Side-chain changes in a nanobody against a sigma-70 region 2 protein

The helical site considered here asks a binder to cover exposed nonpolar side chains while accommodating the acidic and basic residues around them. It belongs to an RNA polymerase sigma-70 region 2 domain-containing protein from Sorangium cellulosum, and the binder is a nanobody (VHH). All structures and effects described below are computed predictions, and none has been checked by experiment.

Target sequence: MQTRRRKTAAVPERSTPKHPAIRIPVERILAERRWIAARVASGGVPRRDREDVVQAVIVAAWMAVEADRYRPDPSIAPRRALLGWLFGIVWRKVGHHVNRAWVRREIPMADPWSARPS

Starting nanobody: QVQLVETGGGLVQPGGSLRLSCAASGFKFSSAFMGWARQVPGKGLEWVSYIDNGGDTDYQDSVKGRFTISRDNAKSTVYLQMNSLKPEDTAVYYCATFLYDTSSGTASRSWGQGTQVTVSS

Predicted structure:
Amino acid sequence: MQTRRRKTAAVPERSTPKHPAIRIPVERILAERRWIAARVASGGVPRRDREDVVQAVIVAAWMAVEADRYRPDPSIAPRRALLGWLFGIVWRKVGHHVNRAWVRREIPMADPWSARPS
Amino acid sequence: QVQLVETGGGLVQPGGSLRLSCAASGFKFSSAFMGWARQVPGKGLEWVSYIDNGGDTDYQDSVKGRFTISRDNAKSTVYLQMNSLKPEDTAVYYCATFLYDTSSGTASRSWGQGTQVTVSS
């Protein structure tokens, strides 16, 4: 997902410690499929499109883990950390889909996740 | 059966360009995520780029700005345009597709045979 922290020189100047990347199996992401689907639905994705958006979230998360972009805070319970990270991906994919659907079908844009994930 | 066939590899000098193509069949291409991975000599397999079914892309840091992934759903083909090639880009490049089967609830990944890219003076 985010890679912008990689442009620093060979010597880090000012940084917070990065948490270690963790390679979780795709099955761990799939275990959250119902949570993902609930967030996709509450984001305003029409029912007929929800499976496609859920699939996009799952695959995007899977690819991001394989690219060493999953770096959870070890002080946070593992599932809570995963859901917080997944929320960002859901938000981006729902936003992209609803904006595209808005162009075609005039679906109102909404931001139901401006507050913290539940 | 899923089939992925890469073409376009070859020998090129540093600073040069190549365009890889991957012809796909055996699945609904327009619904699939497509990607490129590479196996660098002496190293493991690493992801290079992917493109989702809506056209959103992502790249590993070392290729951002030099490589561009694209897809043509009408031709069931994904491309990797590689510019400003460096010796460290030398690898076997594999096309991949990522599938999530809603009926079985499983995710799977299929690979092509690979195409060699060599960047050398």

Residues are numbered sequentially along each chain, not by an antibody scheme. At the start, binder Phe33, Trp47, Tyr50 and Phe98 cover a patch around target Val59, Trp62 and Met63. Aspartates in CDR2 pair with target Arg69 and Lys93, and Arg109 in CDR3 pairs with target Glu66. Each variant is made from and compared with the baseline, meaning the best design so far.

F33T/A107V is predicted to stabilize the complex and becomes the baseline. In CDR1, Phe33 lies against target Ala56, Val59 and Ala60, whereas the smaller threonine keeps only Val59. In CDR3, valine retains the contacts of Ala107 with target Val26 and Trp62 and also reaches Leu30. The nanobody shifts, and its Thr102 gains a hydrogen bond to target Glu51. Fuller nonpolar packing at position 107 or reduced bulk at 33 could be responsible, but the effects cannot be separated.

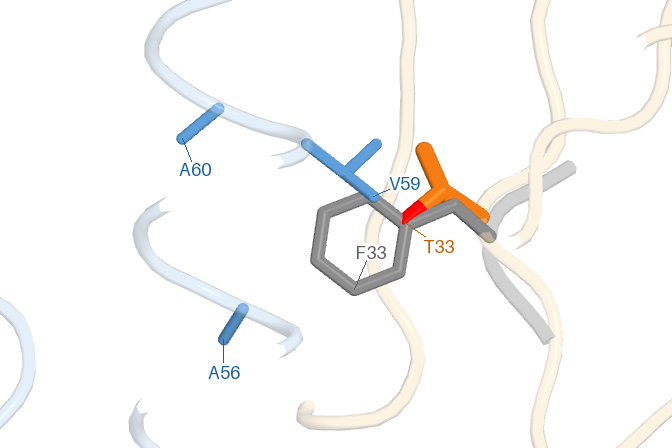
F33T beside target Ala56, Val59 and Ala60, with the old side chain in gray, the new one in orange and target residues in blue. Dashes in these pictures mark polar contacts in a single prediction; the discussion ignores those that don't recur across predictions.

N53T/D56E, both in CDR2, is predicted to diminish binding sharply. In the baseline, Asn53 only grazes target Gln55 and Ala56, while Asp56 forms a salt bridge with target Lys93 and a hydrogen bond with His96. The variant cannot be placed reliably, so its contacts are unknown. The longer glutamate may misplace the charge, or the branched threonine may strain the loop.

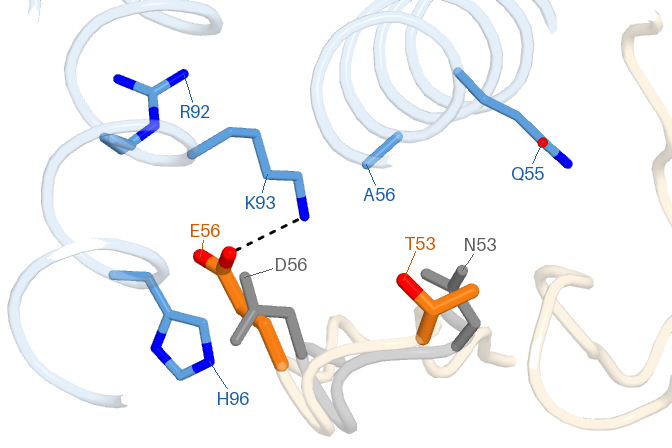
D56E and N53T with target Gln55, Ala56, Arg92, Lys93 and His96.

T33N/T102A is predicted to be very harmful, and no dependable bound structure emerges. Asparagine puts a more polar group where Thr33 touches target Val59, and alanine lacks the hydroxyl that lets CDR3 Thr102 hydrogen-bond to target Glu51. Either change could account for the result.

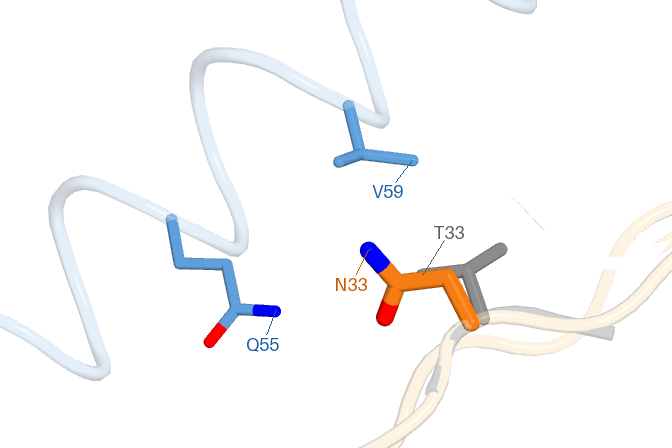
T33N near target Gln55 and Val59, with the variant superimposed on the earlier design's pose.

T102K is predicted to be harmless but brings no gain, so threonine stays. Lysine still rests against target Glu51 but loses the hydrogen bond, and it forms no salt bridge despite its opposite charge. The nanobody moves, allowing target Arg92 to pair with binder Asp56 and hydrogen-bond to the backbone of binder Thr57. The bond to Glu51 therefore seems dispensable, or is offset by these gains.

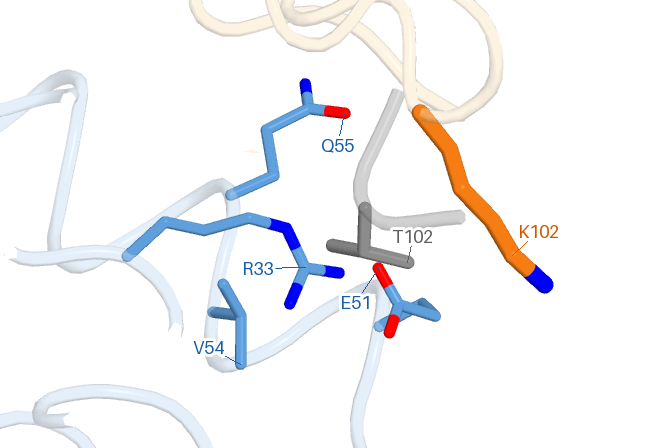
T102K among target Arg33, Glu51, Val54 and Gln55.

D56Q/G105N is predicted to boost binding strongly, and both changes enter the baseline. Glutamine exchanges the salt bridge of Asp56 with target Lys93 for a hydrogen bond and lies along both Lys93 and His96, although the hydrogen bond to His96 is lost. In CDR3, Gly105 scarcely reaches target Leu30, whereas asparagine hydrogen-bonds to its backbone and packs against it and Arg33. Binder Asn53 also gains a hydrogen bond to the backbone of target Asp52. Neutral amides plausibly suit these spots by combining packing with hydrogen bonding, though the share of each change is unknown.

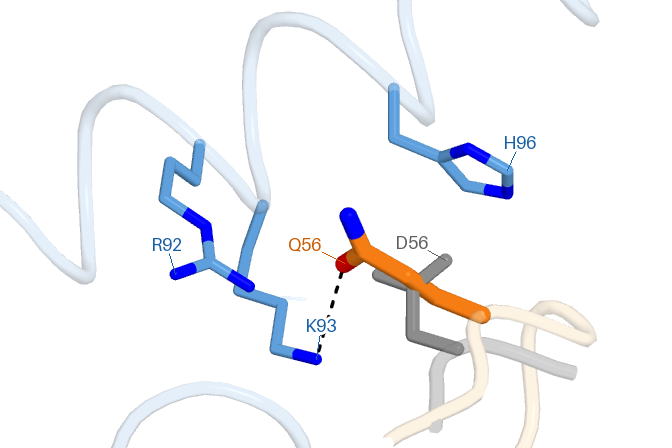
D56Q with target Arg92, Lys93 and His96.

Q56S/R109Y is predicted to destabilize the complex severely. Serine preserves the hydrogen bond to target Lys93 and the contact with His96 but no longer packs along the lysine. Tyrosine, like Arg109, lies against target Trp62, but cannot form the salt bridge with Glu66. Elsewhere, binder Asn53 loses its bond to the target backbone, and binder Tyr50 picks up target Ala60. The missing charge pair is a likely cause, possibly compounded by the shorter side chain at 56.

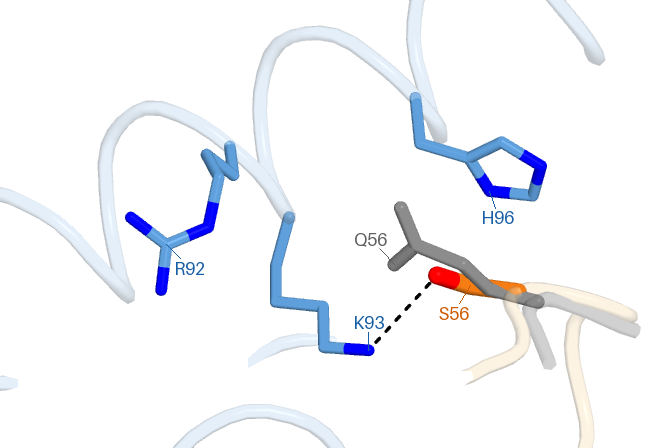
Q56S next to target Arg92, Lys93 and His96.

On its own, R109Q is predicted to diminish binding greatly. Glutamine maintains the packing against target Trp62, so the evident loss is the salt bridge with Glu66. This suggests that position 109 needs its positive charge, and that the same loss could suffice to explain the preceding variant.

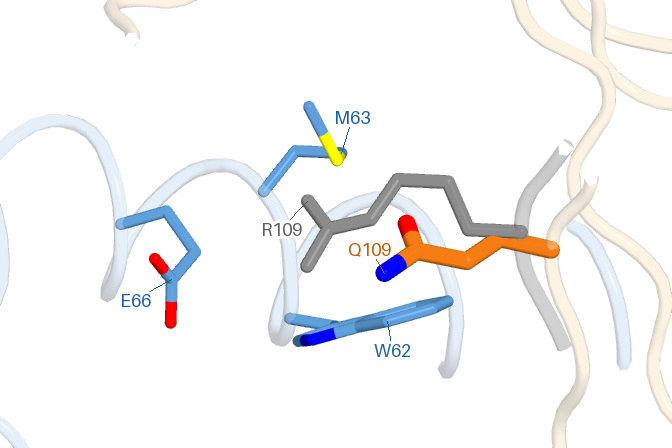
R109Q beside target Trp62, Met63 and Glu66.

F98S, near the start of CDR3, is predicted to be helpful and is carried forward. Phenylalanine packs against target Val59, Trp62 and Met63, all of which serine only brushes. The contacts do not explain the gain. One possibility is that the ring crowds the middle of the interface, and that a small residue lets its neighbors settle more easily.

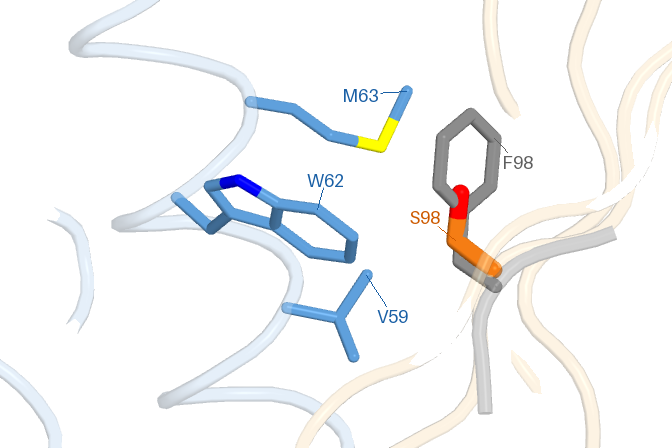
F98S facing target Val59, Trp62 and Met63.

Y100F/V107N, both in CDR3, is predicted to destabilize the complex greatly, leaving its geometry uncertain. In the baseline, Tyr100 covers target Leu30, Gln55 and Ile58, and Val107 meets target Val26 and Trp62. Phenylalanine removes only the tyrosine hydroxyl, while asparagine brings a polar amide to a nonpolar patch. The latter is the more obvious mismatch, but a role for the hydroxyl cannot be excluded.

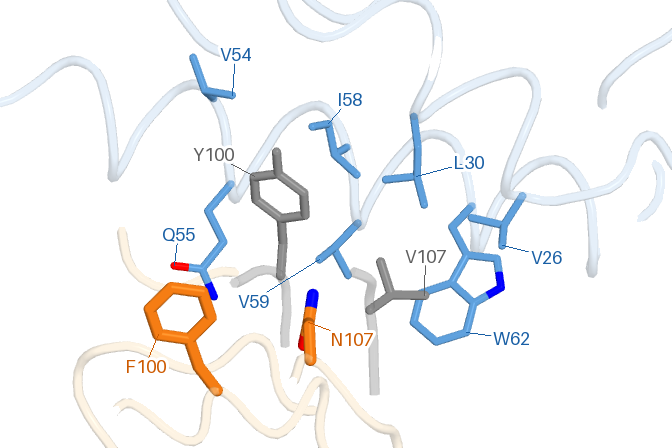
Y100F and V107N overlaid on the earlier design's pose, with target residues including Val26, Leu30, Gln55, Ile58 and Trp62.

D58A is predicted to be very harmful. Asp58 in CDR2 forms a salt bridge with Arg69, which sits in a target loop. Alanine makes no lasting contact with the target, and the nanobody shifts. Because this is a single change, it points to that charge pair as an anchor for the binding orientation.

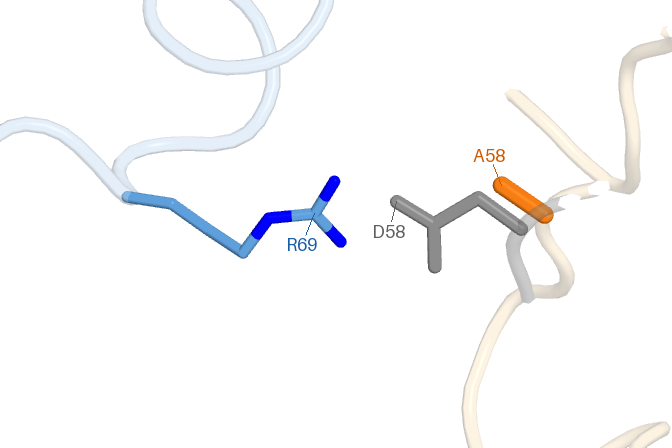
D58A opposite target Arg69.

Y50R/D52G is predicted to diminish binding steeply. In the baseline CDR2, Tyr50 rests on target Met63, and Asp52 touches target Ala56 and pairs with Lys93. The variant docks in a different way, with the arginine lying against target Trp91 and hydrogen-bonding to its backbone, and the glycine making only marginal contact there. Adding a positive charge while removing a negative one probably makes this loop a poor match for its original, partly basic site.

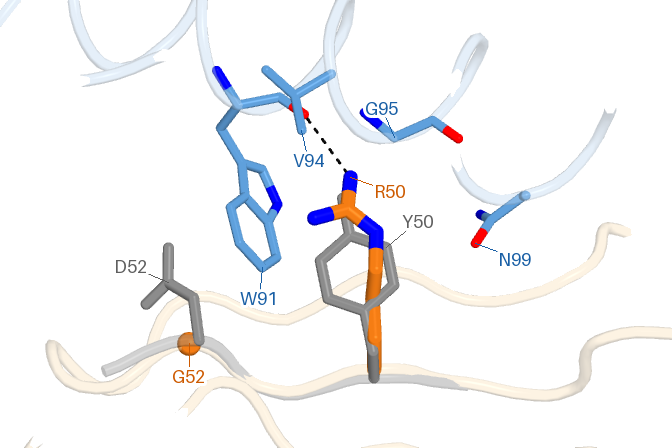
Y50R and D52G near target Trp91, Val94, Gly95 and Asn99, with the old binder superimposed on the new pose.

N105D is predicted to destabilize the complex strongly. Aspartate gives up the hydrogen bond to the backbone of target Leu30 and the packing against Leu30 and Arg33, and instead pairs with target Arg39 as the nanobody shifts. Binder Asn53 loses its hydrogen bond, and binder Thr102 leaves target Glu51. An amide can donate a hydrogen bond to a backbone carbonyl and a carboxylate cannot, which may be why residues of such similar shape are not interchangeable here.

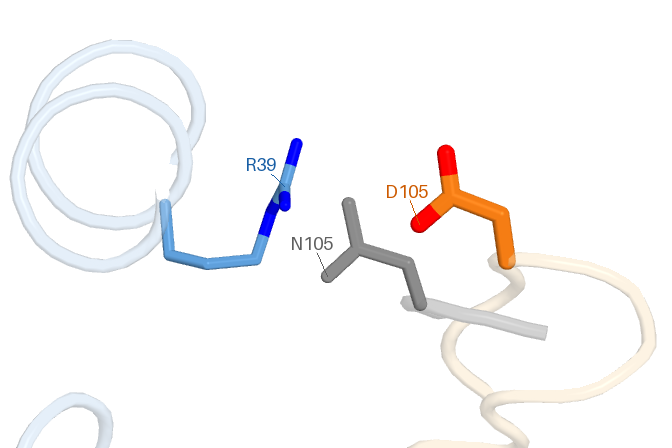
N105D and target Arg39, with the old binder overlaid on the new pose.

S98F/R109D is predicted to be highly harmful and yields no trustworthy arrangement of the partners. It restores the less favored phenylalanine near target Val59, Trp62 and Met63, and replaces the partner of target Glu66 with a like charge. Repulsion probably adds to the loss of the salt bridge, and the outcome agrees with the earlier single changes at both positions.

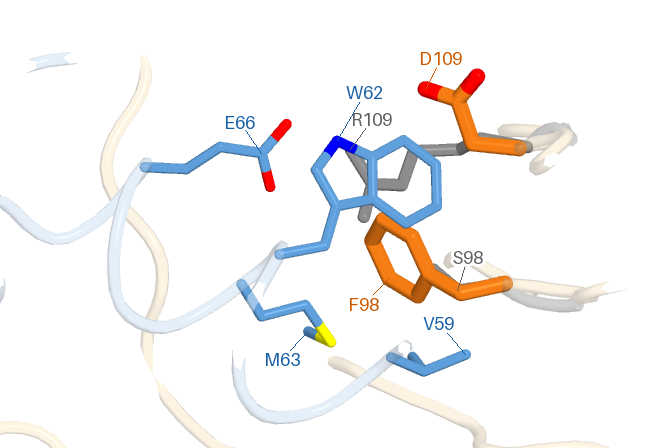
R109D and S98F placed on the earlier design's pose, with target Val59, Trp62, Met63 and Glu66.

G55S/Y100W is predicted to diminish binding severely, with no well-defined complex to inspect. Gly55 in CDR2 makes only slight contact with target His96, but glycine permits backbone shapes that serine adopts less easily. Tryptophan may also be too large for the space that Tyr100 occupies against target Leu30, Gln55 and Ile58. The pair does not distinguish these explanations.

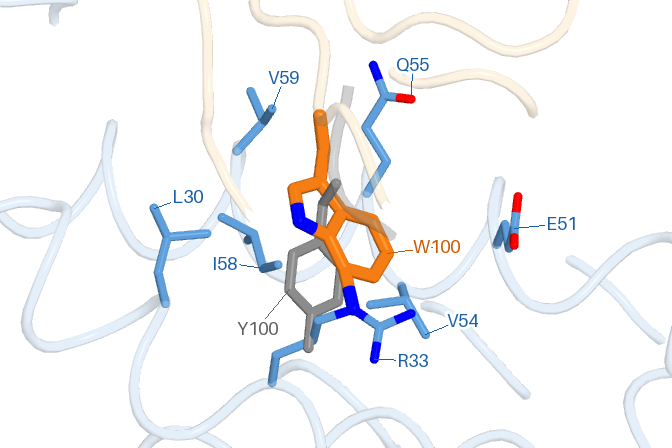
Y100W among target Leu30, Arg33, Glu51, Val54, Gln55, Ile58 and Val59.

T33L/N105E is predicted to destabilize the complex greatly, and the position of the nanobody is unresolved. Leucine adds bulk where Thr33 meets target Val59. Glutamate replaces the amide that engages target Leu30 and Arg33 with a longer, charged group. The result resembles that of aspartate at 105, although leucine may contribute too.

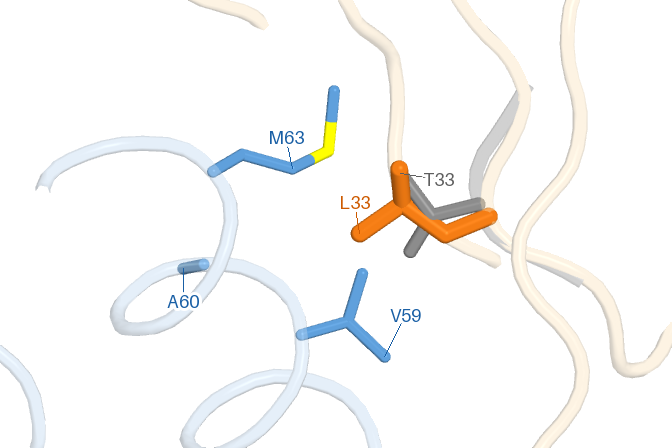
T33L near target Val59, Ala60 and Met63, with the variant superimposed on the earlier design's pose.

Y100I is predicted to be harmful, though less so than the paired changes involving this position. Isoleucine keeps target Gln55 and Ile58 and adds Val59, but no longer reaches Leu30. Binder Asn105 also loses its hydrogen bond to that leucine and its contact with target Arg33. The tyrosine thus appears both to cover the target and to help position another part of CDR3.

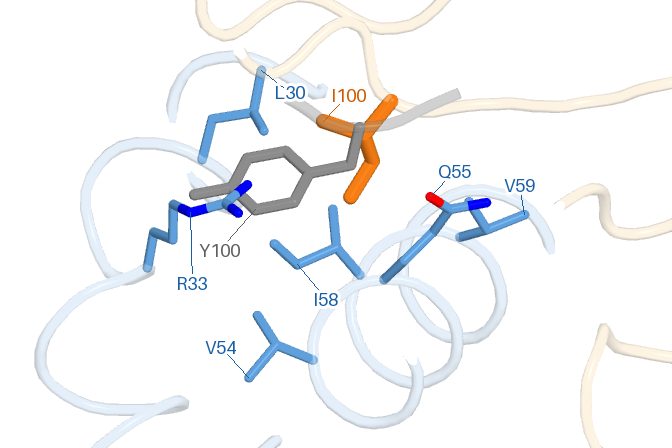
Y100I with target Leu30, Arg33, Val54, Gln55, Ile58 and Val59.

The best design overall carries F33T/D56Q/F98S/G105N/A107V. Together these changes are predicted to boost binding greatly over the starting nanobody, and the interface is modelled with confidence.

Final nanobody: QVQLVETGGGLVQPGGSLRLSCAASGFKFSSATMGWARQVPGKGLEWVSYIDNGGQTDYQDSVKGRFTISRDNAKSTVYLQMNSLKPEDTAVYYCATSLYDTSSNTVSRSWGQGTQVTVSS

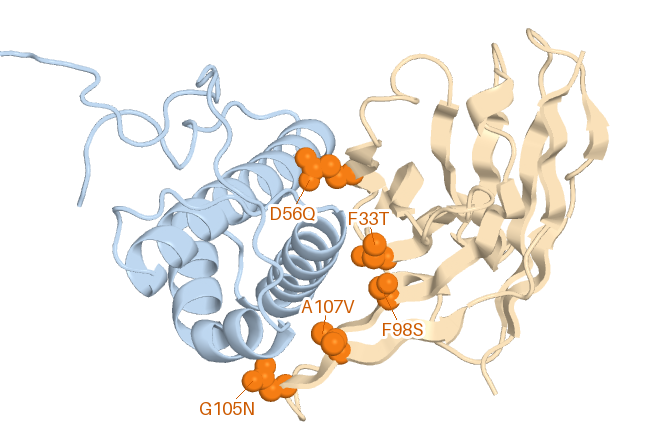
The whole final complex, with the target in pale blue, the binder in pale orange and the side chains that differ from the start as orange spheres.

For this target, the predictions favor a binder with charged anchors around a nonpolar center. The clearest preferences, each supported by a single change, are Arg109 opposite target Glu66, Asp58 opposite target Arg69, the neutral amide of Asn105 at the backbone of target Leu30, and Tyr100 across target Leu30, Gln55 and Ile58. A small serine is also preferred to phenylalanine at binder position 98. Support for a compact Thr33, a nonpolar Val107 and a hydrogen-bonding Gln56 comes only from paired changes. Binder Trp47 and Tyr50 on target Met63, and binder Asp52 on target Lys93, remain in the interface but are never varied alone, while position 102 tolerates lysine.

The predictions disfavor neutralizing either anchor, placing an acid at binder position 105, or exchanging the ring at 100 for isoleucine. With less certainty, they also disfavor a polar residue at 107, tryptophan at 100, and added positive charge around 50 and 52. Extra bulk or a new salt bridge is not in itself a predicted gain, and each is best judged by what happens to the rest of the interface.